# Refining a nanobody against a viral histone-like protein

The target is a viral histone-like protein from Bacteroidota, and the sequence shown may be just one domain of it.

Target sequence: MAVFYNKMQRKNPSKPAEPAKWYPVLRRVEMMKEKDVAHHISDETTLNPKEAEMAISQLKKVLIAALLNGQSVQLGDWGTFHLTLSSEGVATEAEVSPAQVKKINIRFQAGKELQEAIDKAQFIEASSLSK

Starting nanobody (VHH): QVQLVESGGGLVQAGGSLRLSCAASGYNLYNRVTGWFRQAPGKEREGVAAMLAGNFGTLYADSVKGRFTISRDKGKNTVYLQMDSLKPEDTATYYCAALSDSDKYRPDYHWGQGTQVTVSS

Predicted starting complex, target first:
């Protein structure tokens, strides 16, 4: 299992007089869309593609409903979804109100299962496969 | 023991077509980056086409886009290269390769023996 990269030259904006340096930059080869995800689930299970689509759709609805009911959502050791708030501060406890909230942030924390799988990635320069 | 066996090479006239096959034993190609490489005499081996694990995408060298198509048959554990509109510069030994798990920073491949493709003008 691999991640793909290109070699790219970039200048350091903090040091514009220095020569550009070369960096490995992630290459996304393709975006897998929800329908494609459903087909891959169907290929590896007893679900047909429509059943897989329904399961994905219901998962999204359950996640939203749980997050909007004061819950976090843990998918085993794979990862956890939760919310945080970004807000301004006030001087006293009595002044605290929801009007301080600037944004509700949607967060994902990778669990051990996901992070360890990703950490095993091999690095492939994309041009080595398609020069 | 991992083995890749190419077949389908041969002599063909320019403008013709060939289909290369690579049958695998010892591991499952579906879950691996798999590809075709070629080497002409006096040149370095170069990547021609690759298929990502689980058929999540393909990569093609610019020189073969629109003429070559990589595909994979999960049930037969076989990867194919359909080569259409062949040109004399496509003449090379073609190798099937599958990514091994052995090195994180230097990719290592299991290689087939190669099959010769010769395109006459």
């Amino acid at each position: 299992m691999a991640v793909f990269y290109n070699k790219m030259q970039r200048k350091n904006p903090s040091k514009p007089a220095e020569p550009a340096k070369w960096y490995p930059v992630l290459r996304r080869v393709e975006m897998m869309k929800e329908k494609d995800v459903a087909h891959h689930i169907s290929d590896e299970t007893t679900l047909n593609p429509k059943e897989a689509e329904m399961a994905i759709s219901q998962l999204k609805k359950v996640l939203i409903a749980a997050l909007l009911n004061g819950q976090s959502v843990q998918l085993g050791d794979w990862g956890t979804f939760h919310l945080t708030l970004s807000s301004e501060g006030v001087a006293t406890e009595a002044e605290v109100s929801p009007a301080q909230v600037k944004k509700i942030n949607i967060r994902f924390q990778a669990g051990k299962e996901l992070q360890e799988a990703i950490d095993k990635a091999q690095f492939i320069e994309a041009s080595s496969l398609s020069k | 023991q991992v083995q890749l066996v190419e077949s389908g090479g041969g002599l063909v006239q320019a403008g013709g077509s060939l289909r290369l096959s690579c049958a695998a034993s010892g591991y499952n190609l579906y879950n691996r980056v798999t590809g075709w490489f070629r080497q002409a005499p006096g040149k370095e081996r170069e990547g021609v086409a690759a298929m990502l694990a689980g058929n999540f995408g393909t990569l093609y060298a610019d020189s073969v886009k629109g003429r070559f198509t990589i595909s994979r048959d999960k049930g037969k554990n076989t990867v194919y290269l359909q080569m259409d509109s062949l040109k004399p510069e496509d003449t090379a030994t073609y190798y099937c390769a599958a990514l091994s798990d052995s090195d994180k920073y230097r990719p290592d491949y299991h290689w087939g023996q190669g099959t010769q493709v010769t395109v006459s003008s």

The site combines target strand residues (F4, Q122 to I124), helical residues (including H40, E44, D119 and L129) and loops (including M1, V29 to M32 and K131). Numbering runs sequentially along each chain, without an antibody scheme.

All structures and binding effects here are computed estimates that only experiments could confirm. Each candidate is built from and compared with the incumbent, the best design so far.

## 1. Positions 56, 100 and 109

Changing F to I at position 56, S to P at position 100 and Y to F at position 109 gives a candidate that scores below the starting design. It has no reliable pose. In the incumbent, CDR2's F56 rests on the target's M32 and H40, while CDR3's Y109 meets target L129. The backbone of S100, also in CDR3, hydrogen-bonds to target Q122. Proline lacks a backbone NH and could disturb that arrangement, though any of the changes may be responsible.

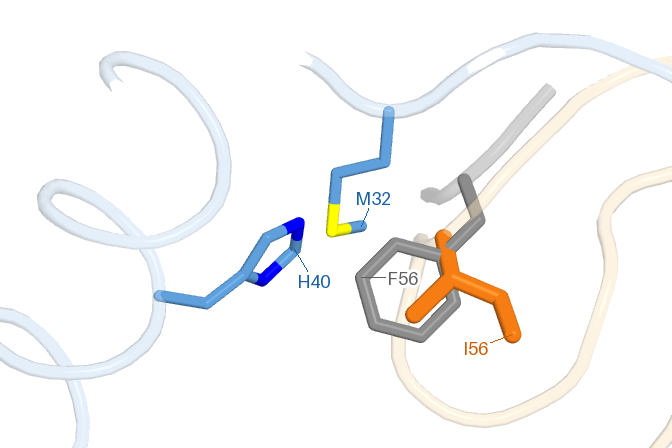
F to I at position 56 near target M32 and H40, with the old side chain gray, the new one orange and target residues blue. In every panel, a dashed line is a polar contact in that particular model; the description keeps to bonds found in a majority of the models.

## 2. Positions 54, 59 and 104

With G to S at position 54, L to I at position 59 and K to W at position 104, the candidate is expected to be a weaker binder. Its placement is uncertain. In CDR2, G54 only grazes target H40, and L59 covers target V29 and L129. CDR3's K104 hydrogen-bonds to the backbone of target D119 and F123, and a rigid tryptophan may be unable to copy lysine's reach toward D119.

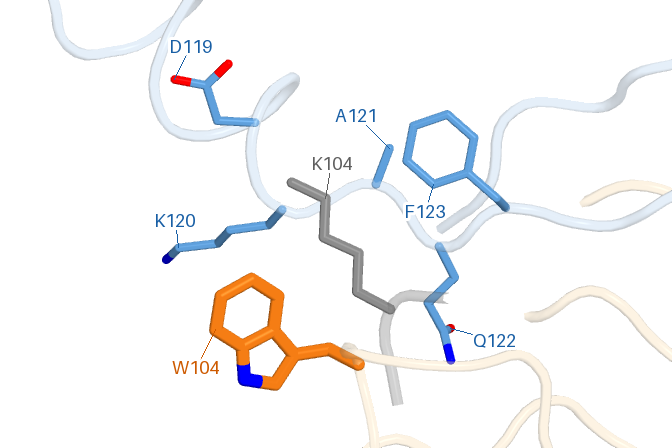
K to W at position 104, laid onto the earlier design's pose, beside target D119 to F123.

## 3. Positions 56 and 107

The candidate with F to L at position 56 and P to M at position 107 scores below the incumbent. No dependable complex emerges. Leucine offers target M32 and H40 less flat surface than phenylalanine. CDR3's P107 hardly reaches target F123 and I124, but its ring may help shape the loop.

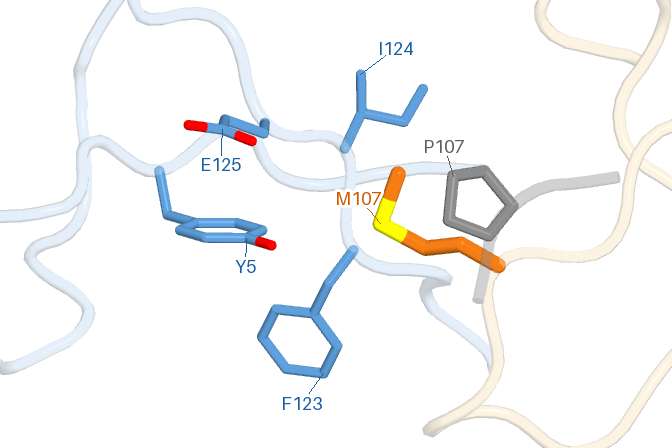
P to M at position 107, near target F123 and I124.

## 4. Positions 50 and 59

A to E at position 50 and L to K at position 59 yield what is expected to be a weaker binder. Both original CDR2 residues lie against the target's L129. The new pose is unresolved, but burying charges beside a leucine would plausibly be costly.

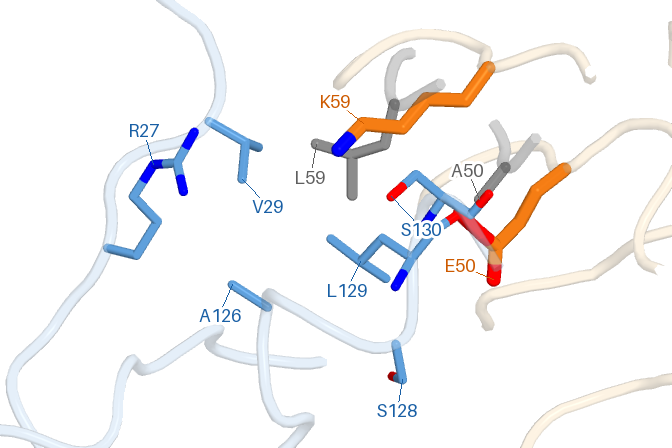
L to K at position 59 and A to E at position 50, around target V29 and L129.

## 5. Positions 59 and 101

Next come L to Y at position 59 and D to N at position 101, and the pair scores below the incumbent. The model cannot place it with confidence. CDR3's D101 merely brushes target Q122, whereas L59 fits against target V29 and L129, where a tyrosine ring may be too bulky.

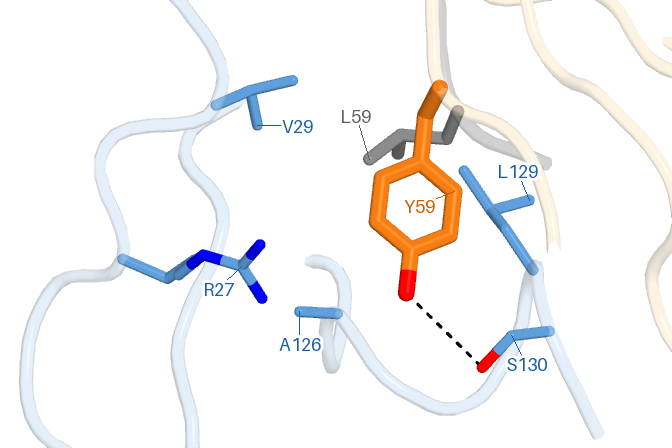
L to Y at position 59, with target V29, A126 and L129.

## 6. Positions 105, 107 and 109

This candidate carries Y to W at position 105, P to A at position 107 and Y to L at position 109, and is expected to be a weaker binder. These CDR3 changes alter the rings that meet target F123 (binder Y105) and L129 (binder Y109), and remove the proline between them. Without a trustworthy pose, their effects cannot be separated.

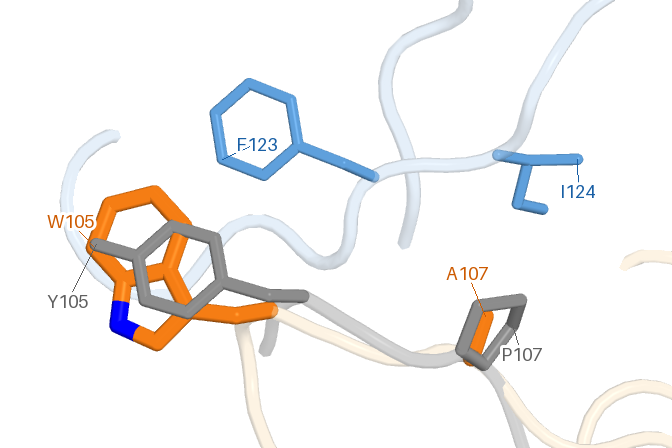
Y to W at position 105 and P to A at position 107, beside target F123 and I124.

## 7. Positions 50, 57 and 103

Combining A to S at position 50, G to K at position 57 and D to N at position 103 scores below the incumbent. The binding mode is unclear. Serine brings polarity to a contact with target L129, and lysine replaces a flexible CDR2 glycine at the fringe of target E30. CDR3's D103 bonds to target Q122 through its backbone, which asparagine could in principle also do.

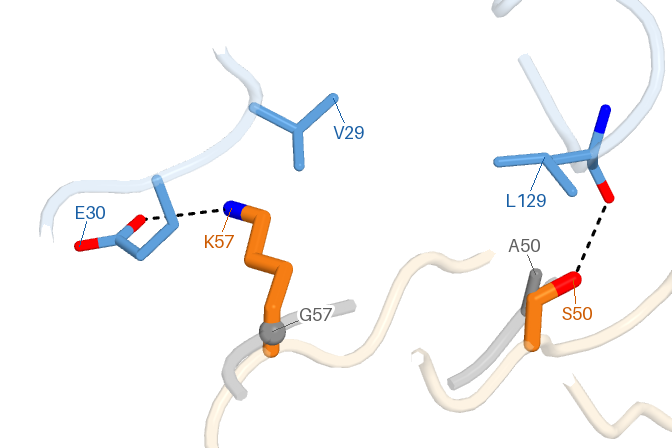
G to K at position 57 and A to S at position 50, near target V29, E30 and L129.

## 8. Positions 59 and 109

With L to M at position 59 and Y to M at position 109, the candidate scores about level with the incumbent. M59 keeps target V29 and L129 and adds A126 and S130, as suits a flexible, nonpolar chain. M109, however, has no lasting contact. Binder P107 picks up target Q122, while binder A61 loses S130. Gains and losses may cancel, and the starting design stays.

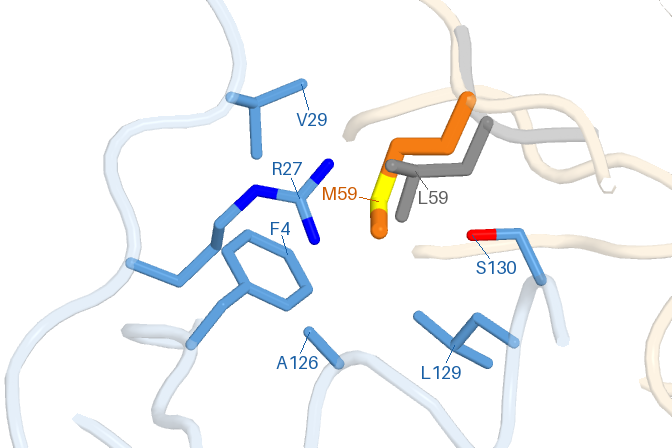
L to M at position 59, among target V29, A126, L129 and S130.

## 9. Positions 31 and 52

After N to D at position 31 and L to R at position 52, the nanobody is expected to be a weaker binder. No convincing pose is found. CDR1's N31 only skims target M1, but CDR2's L52 sits on target F4 and V29, a nonpolar patch that may not accommodate a long, charged arginine.

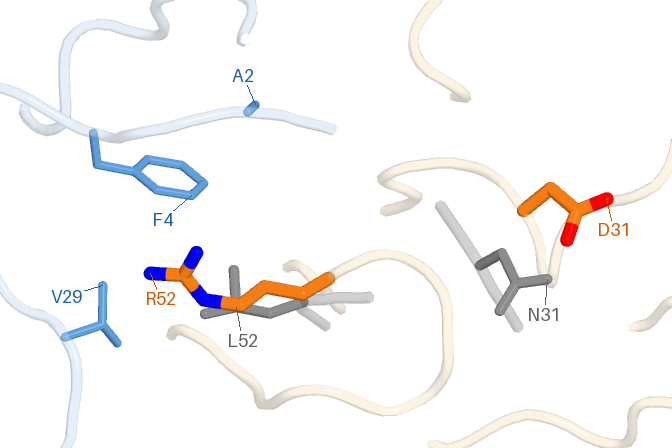
L to R at position 52 and N to D at position 31, near target A2, F4 and V29.

## 10. Positions 99 and 101

L to M at position 99, paired with D to Q at position 101, scores below the incumbent. CDR3's L99 lies on target Q122 and I124, with D101 at the margin. Methionine is a mild substitution, and with the new pose undetermined, the contacts do not explain the drop.

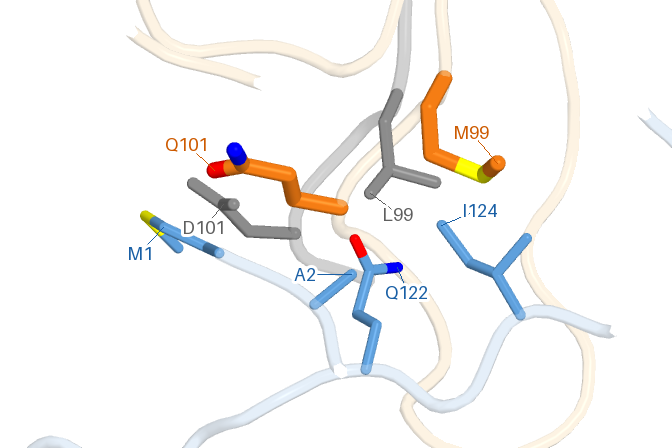
L to M at position 99 and D to Q at position 101, near target Q122 and I124.

## 11. Positions 54 and 102

Changing G to L at position 54 and S to G at position 102 produces what is expected to be a stronger binder. The backbone of L54 now hydrogen-bonds to target H40, while CDR3's position 102 remains peripheral to target Q122. Binder V33 gains target F4 and binder F56 gains M31, although binder D103 loses its bond to Q122. Since the new bond uses backbone, the benefit may come from loop positioning. Both changes enter the new incumbent.

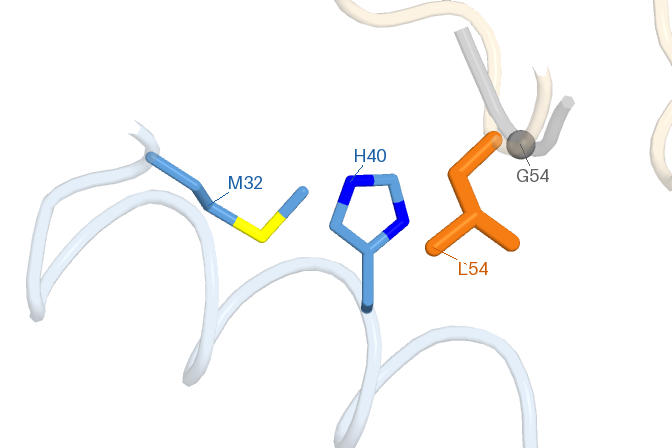
G to L at position 54, beside target M32 and H40.

## 12. Positions 30 and 107

The candidate bearing Y to D at position 30 and P to M at position 107 scores far below the new incumbent. It cannot be placed reliably. CDR1's Y30 hydrogen-bonds to target H40, which a short aspartate may not reach, and P107 now rests on target I124. Methionine at 107 has fared poorly before, but never alone.

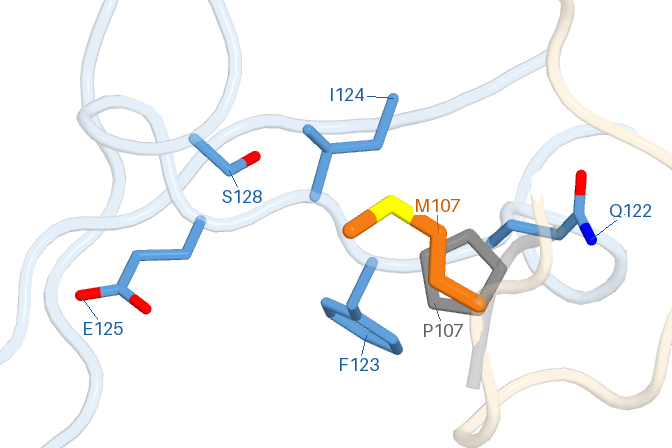
P to M at position 107, with target Q122, F123 and I124.

## 13. Positions 53 and 102

A to P at position 53 and G to S at position 102 make a candidate expected to be a weaker binder. In CDR2, proline keeps alanine's contact with target M1, and the restored serine still only brushes target Q122. Binder V33 gains target I124 and binder D103 regains its Q122 bond, while binder F56 loses M31. These contacts offer no clear explanation, though altered loop flexibility might.

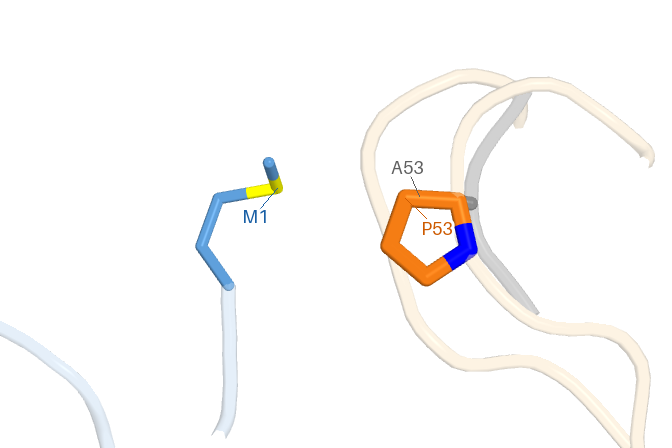
A to P at position 53, next to target M1.

## 14. Positions 52, 55 and 104

With L to N at position 52, N to G at position 55 and K to R at position 104, the candidate scores far above the incumbent. R104 gives up lysine's packing on target A121 and F123, but keeps the bonds to the backbone of D119 and F123 and adds one to that of A121. Arginine's several hydrogen-bond donors suit such a cluster of carbonyls.

N52 retains target F4 and releases V29, and CDR2's position 55 makes no stable contact before or after. Binder T58 gains a hydrogen bond to target E30, L59 reaches target F4, and V33 moves from target F4 to I124. Binder Y30 loses its H40 bond, and F56 loses target M31. Credit cannot be divided, and all three changes pass into the new incumbent.

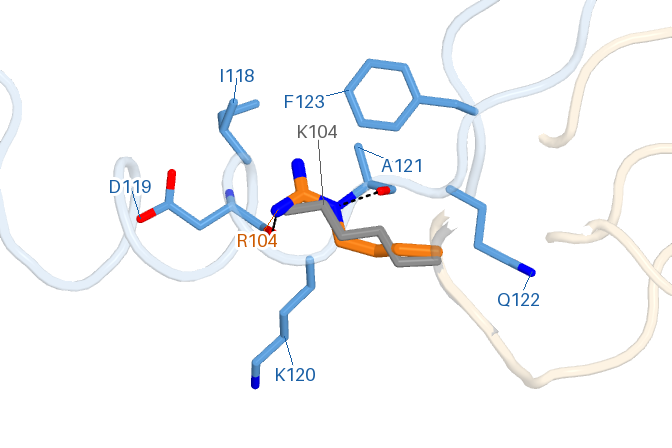
K to R at position 104, beside target D119, A121 and F123.

## 15. Positions 52, 54 and 104

N to L at position 52, L to Y at position 54 and R to K at position 104 give a candidate expected to be a much weaker binder. L52 recovers target V29. Y54 meets target M1, whereas L54 by now only grazes M32 and H40. K104 regains packing on target F123 but lacks the A121 bond. Binder F56 trades target E30 and D36 for H40, and binder V33 loses I124. This supports a role for N52 or R104, although the tyrosine confounds the comparison.

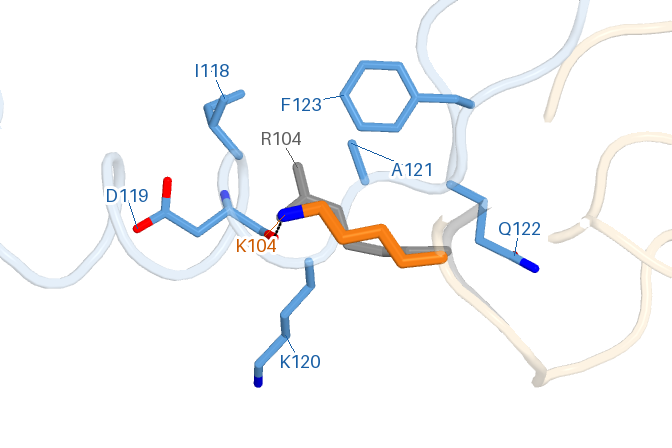
R to K at position 104, beside target D119, A121 and F123.

## 16. Positions 59 and 99

Changing L to Y at position 59 and L to Y at position 99 scores far below the incumbent. No credible pose remains. L59 is now surrounded by target F4, R27, V29, A126 and L129, and L99 lies on target Q122 and I124. Larger, rigid rings may overfill either spot.

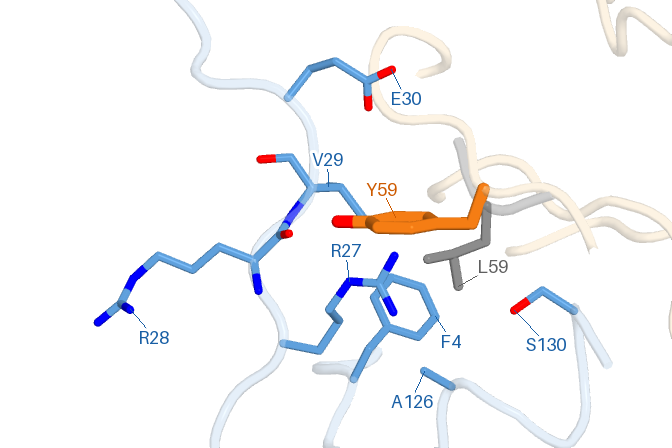
L to Y at position 59, laid onto the earlier design's pose, among target F4, R27, V29 and A126.

## 17. Positions 54 and 100

This candidate has L to N at position 54 and S to D at position 100, and is expected to be a far weaker binder. Its pose is too uncertain to read. L54 has little contact, and S100 bonds to target Q122 through its backbone, so direct contacts explain little. The new polar and charged groups may disturb their loops.

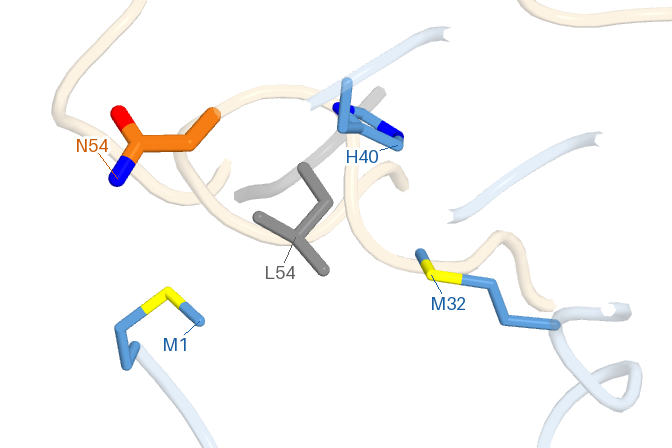
L to N at position 54, near target M1, M32 and H40.

## 18. Positions 30 and 100

Y to W at position 30 and S to T at position 100 leave the candidate scoring about the same as the incumbent. Neither ring at 30 holds a consistent target contact. T100 preserves the backbone bond to target Q122, suggesting that a similar hydroxyl side chain is tolerated, although binder D103 loses its own bond there. The incumbent stays.

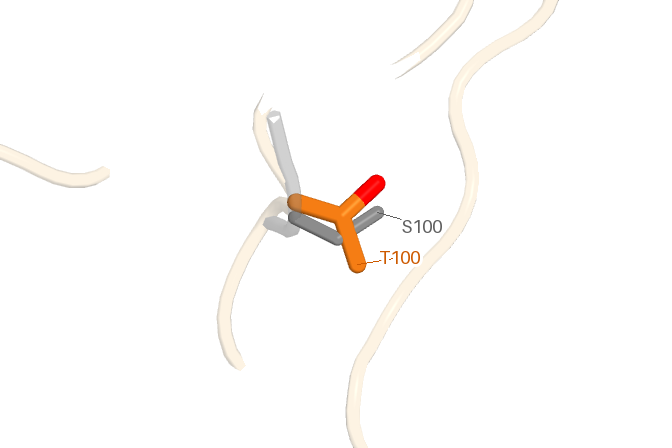
S to T at position 100, with no target residue close enough to be drawn.

## The resulting design

Candidate 14 is the best overall. It carries N52, L54, G55, G102 and R104 and is expected to be a much stronger binder than the start, with moderate confidence in its predicted interface.

Final sequence: QVQLVESGGGLVQAGGSLRLSCAASGYNLYNRVTGWFRQAPGKEREGVAAMNALGFGTLYADSVKGRFTISRDKGKNTVYLQMDSLKPEDTATYYCAALSDGDRYRPDYHWGQGTQVTVSS

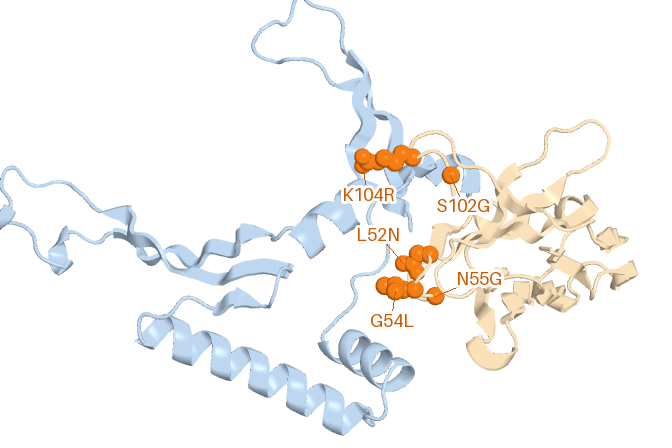
The whole final complex, with the target pale blue, the binder pale orange and side chains that differ from the start as orange spheres.

## What this target wants

The predictions favor a CDR3 that hydrogen-bonds along target D119 to F123. Arginine at binder position 104 reaches backbone carbonyls, while the backbones of S100 (or threonine) and D103 engage target Q122. Binder L99, Y105, P107 and CDR1's V33 supply packing over target Q122 to I124.

Around target V29 and L129, the models favor a small nonpolar residue at binder position 50 and leucine, or possibly methionine, at 59, supported by F37 and Y109. In CDR2, they favor N52 against target F4, an aromatic F56 over E30, M32 and D36, and a polar T58 bonding to E30. L54, G55 and G102 may act through loop shape. The framework adds a salt bridge from K74 to target E44 and backbone pairing between G47 and target K131.

The predictions discourage charges at binder positions 50, 52 and 59, tyrosine at 59 or 99, proline or aspartate at 100, and replacing F56 or P107. Every candidate combines changes, so these are tendencies, with no single substitution isolated.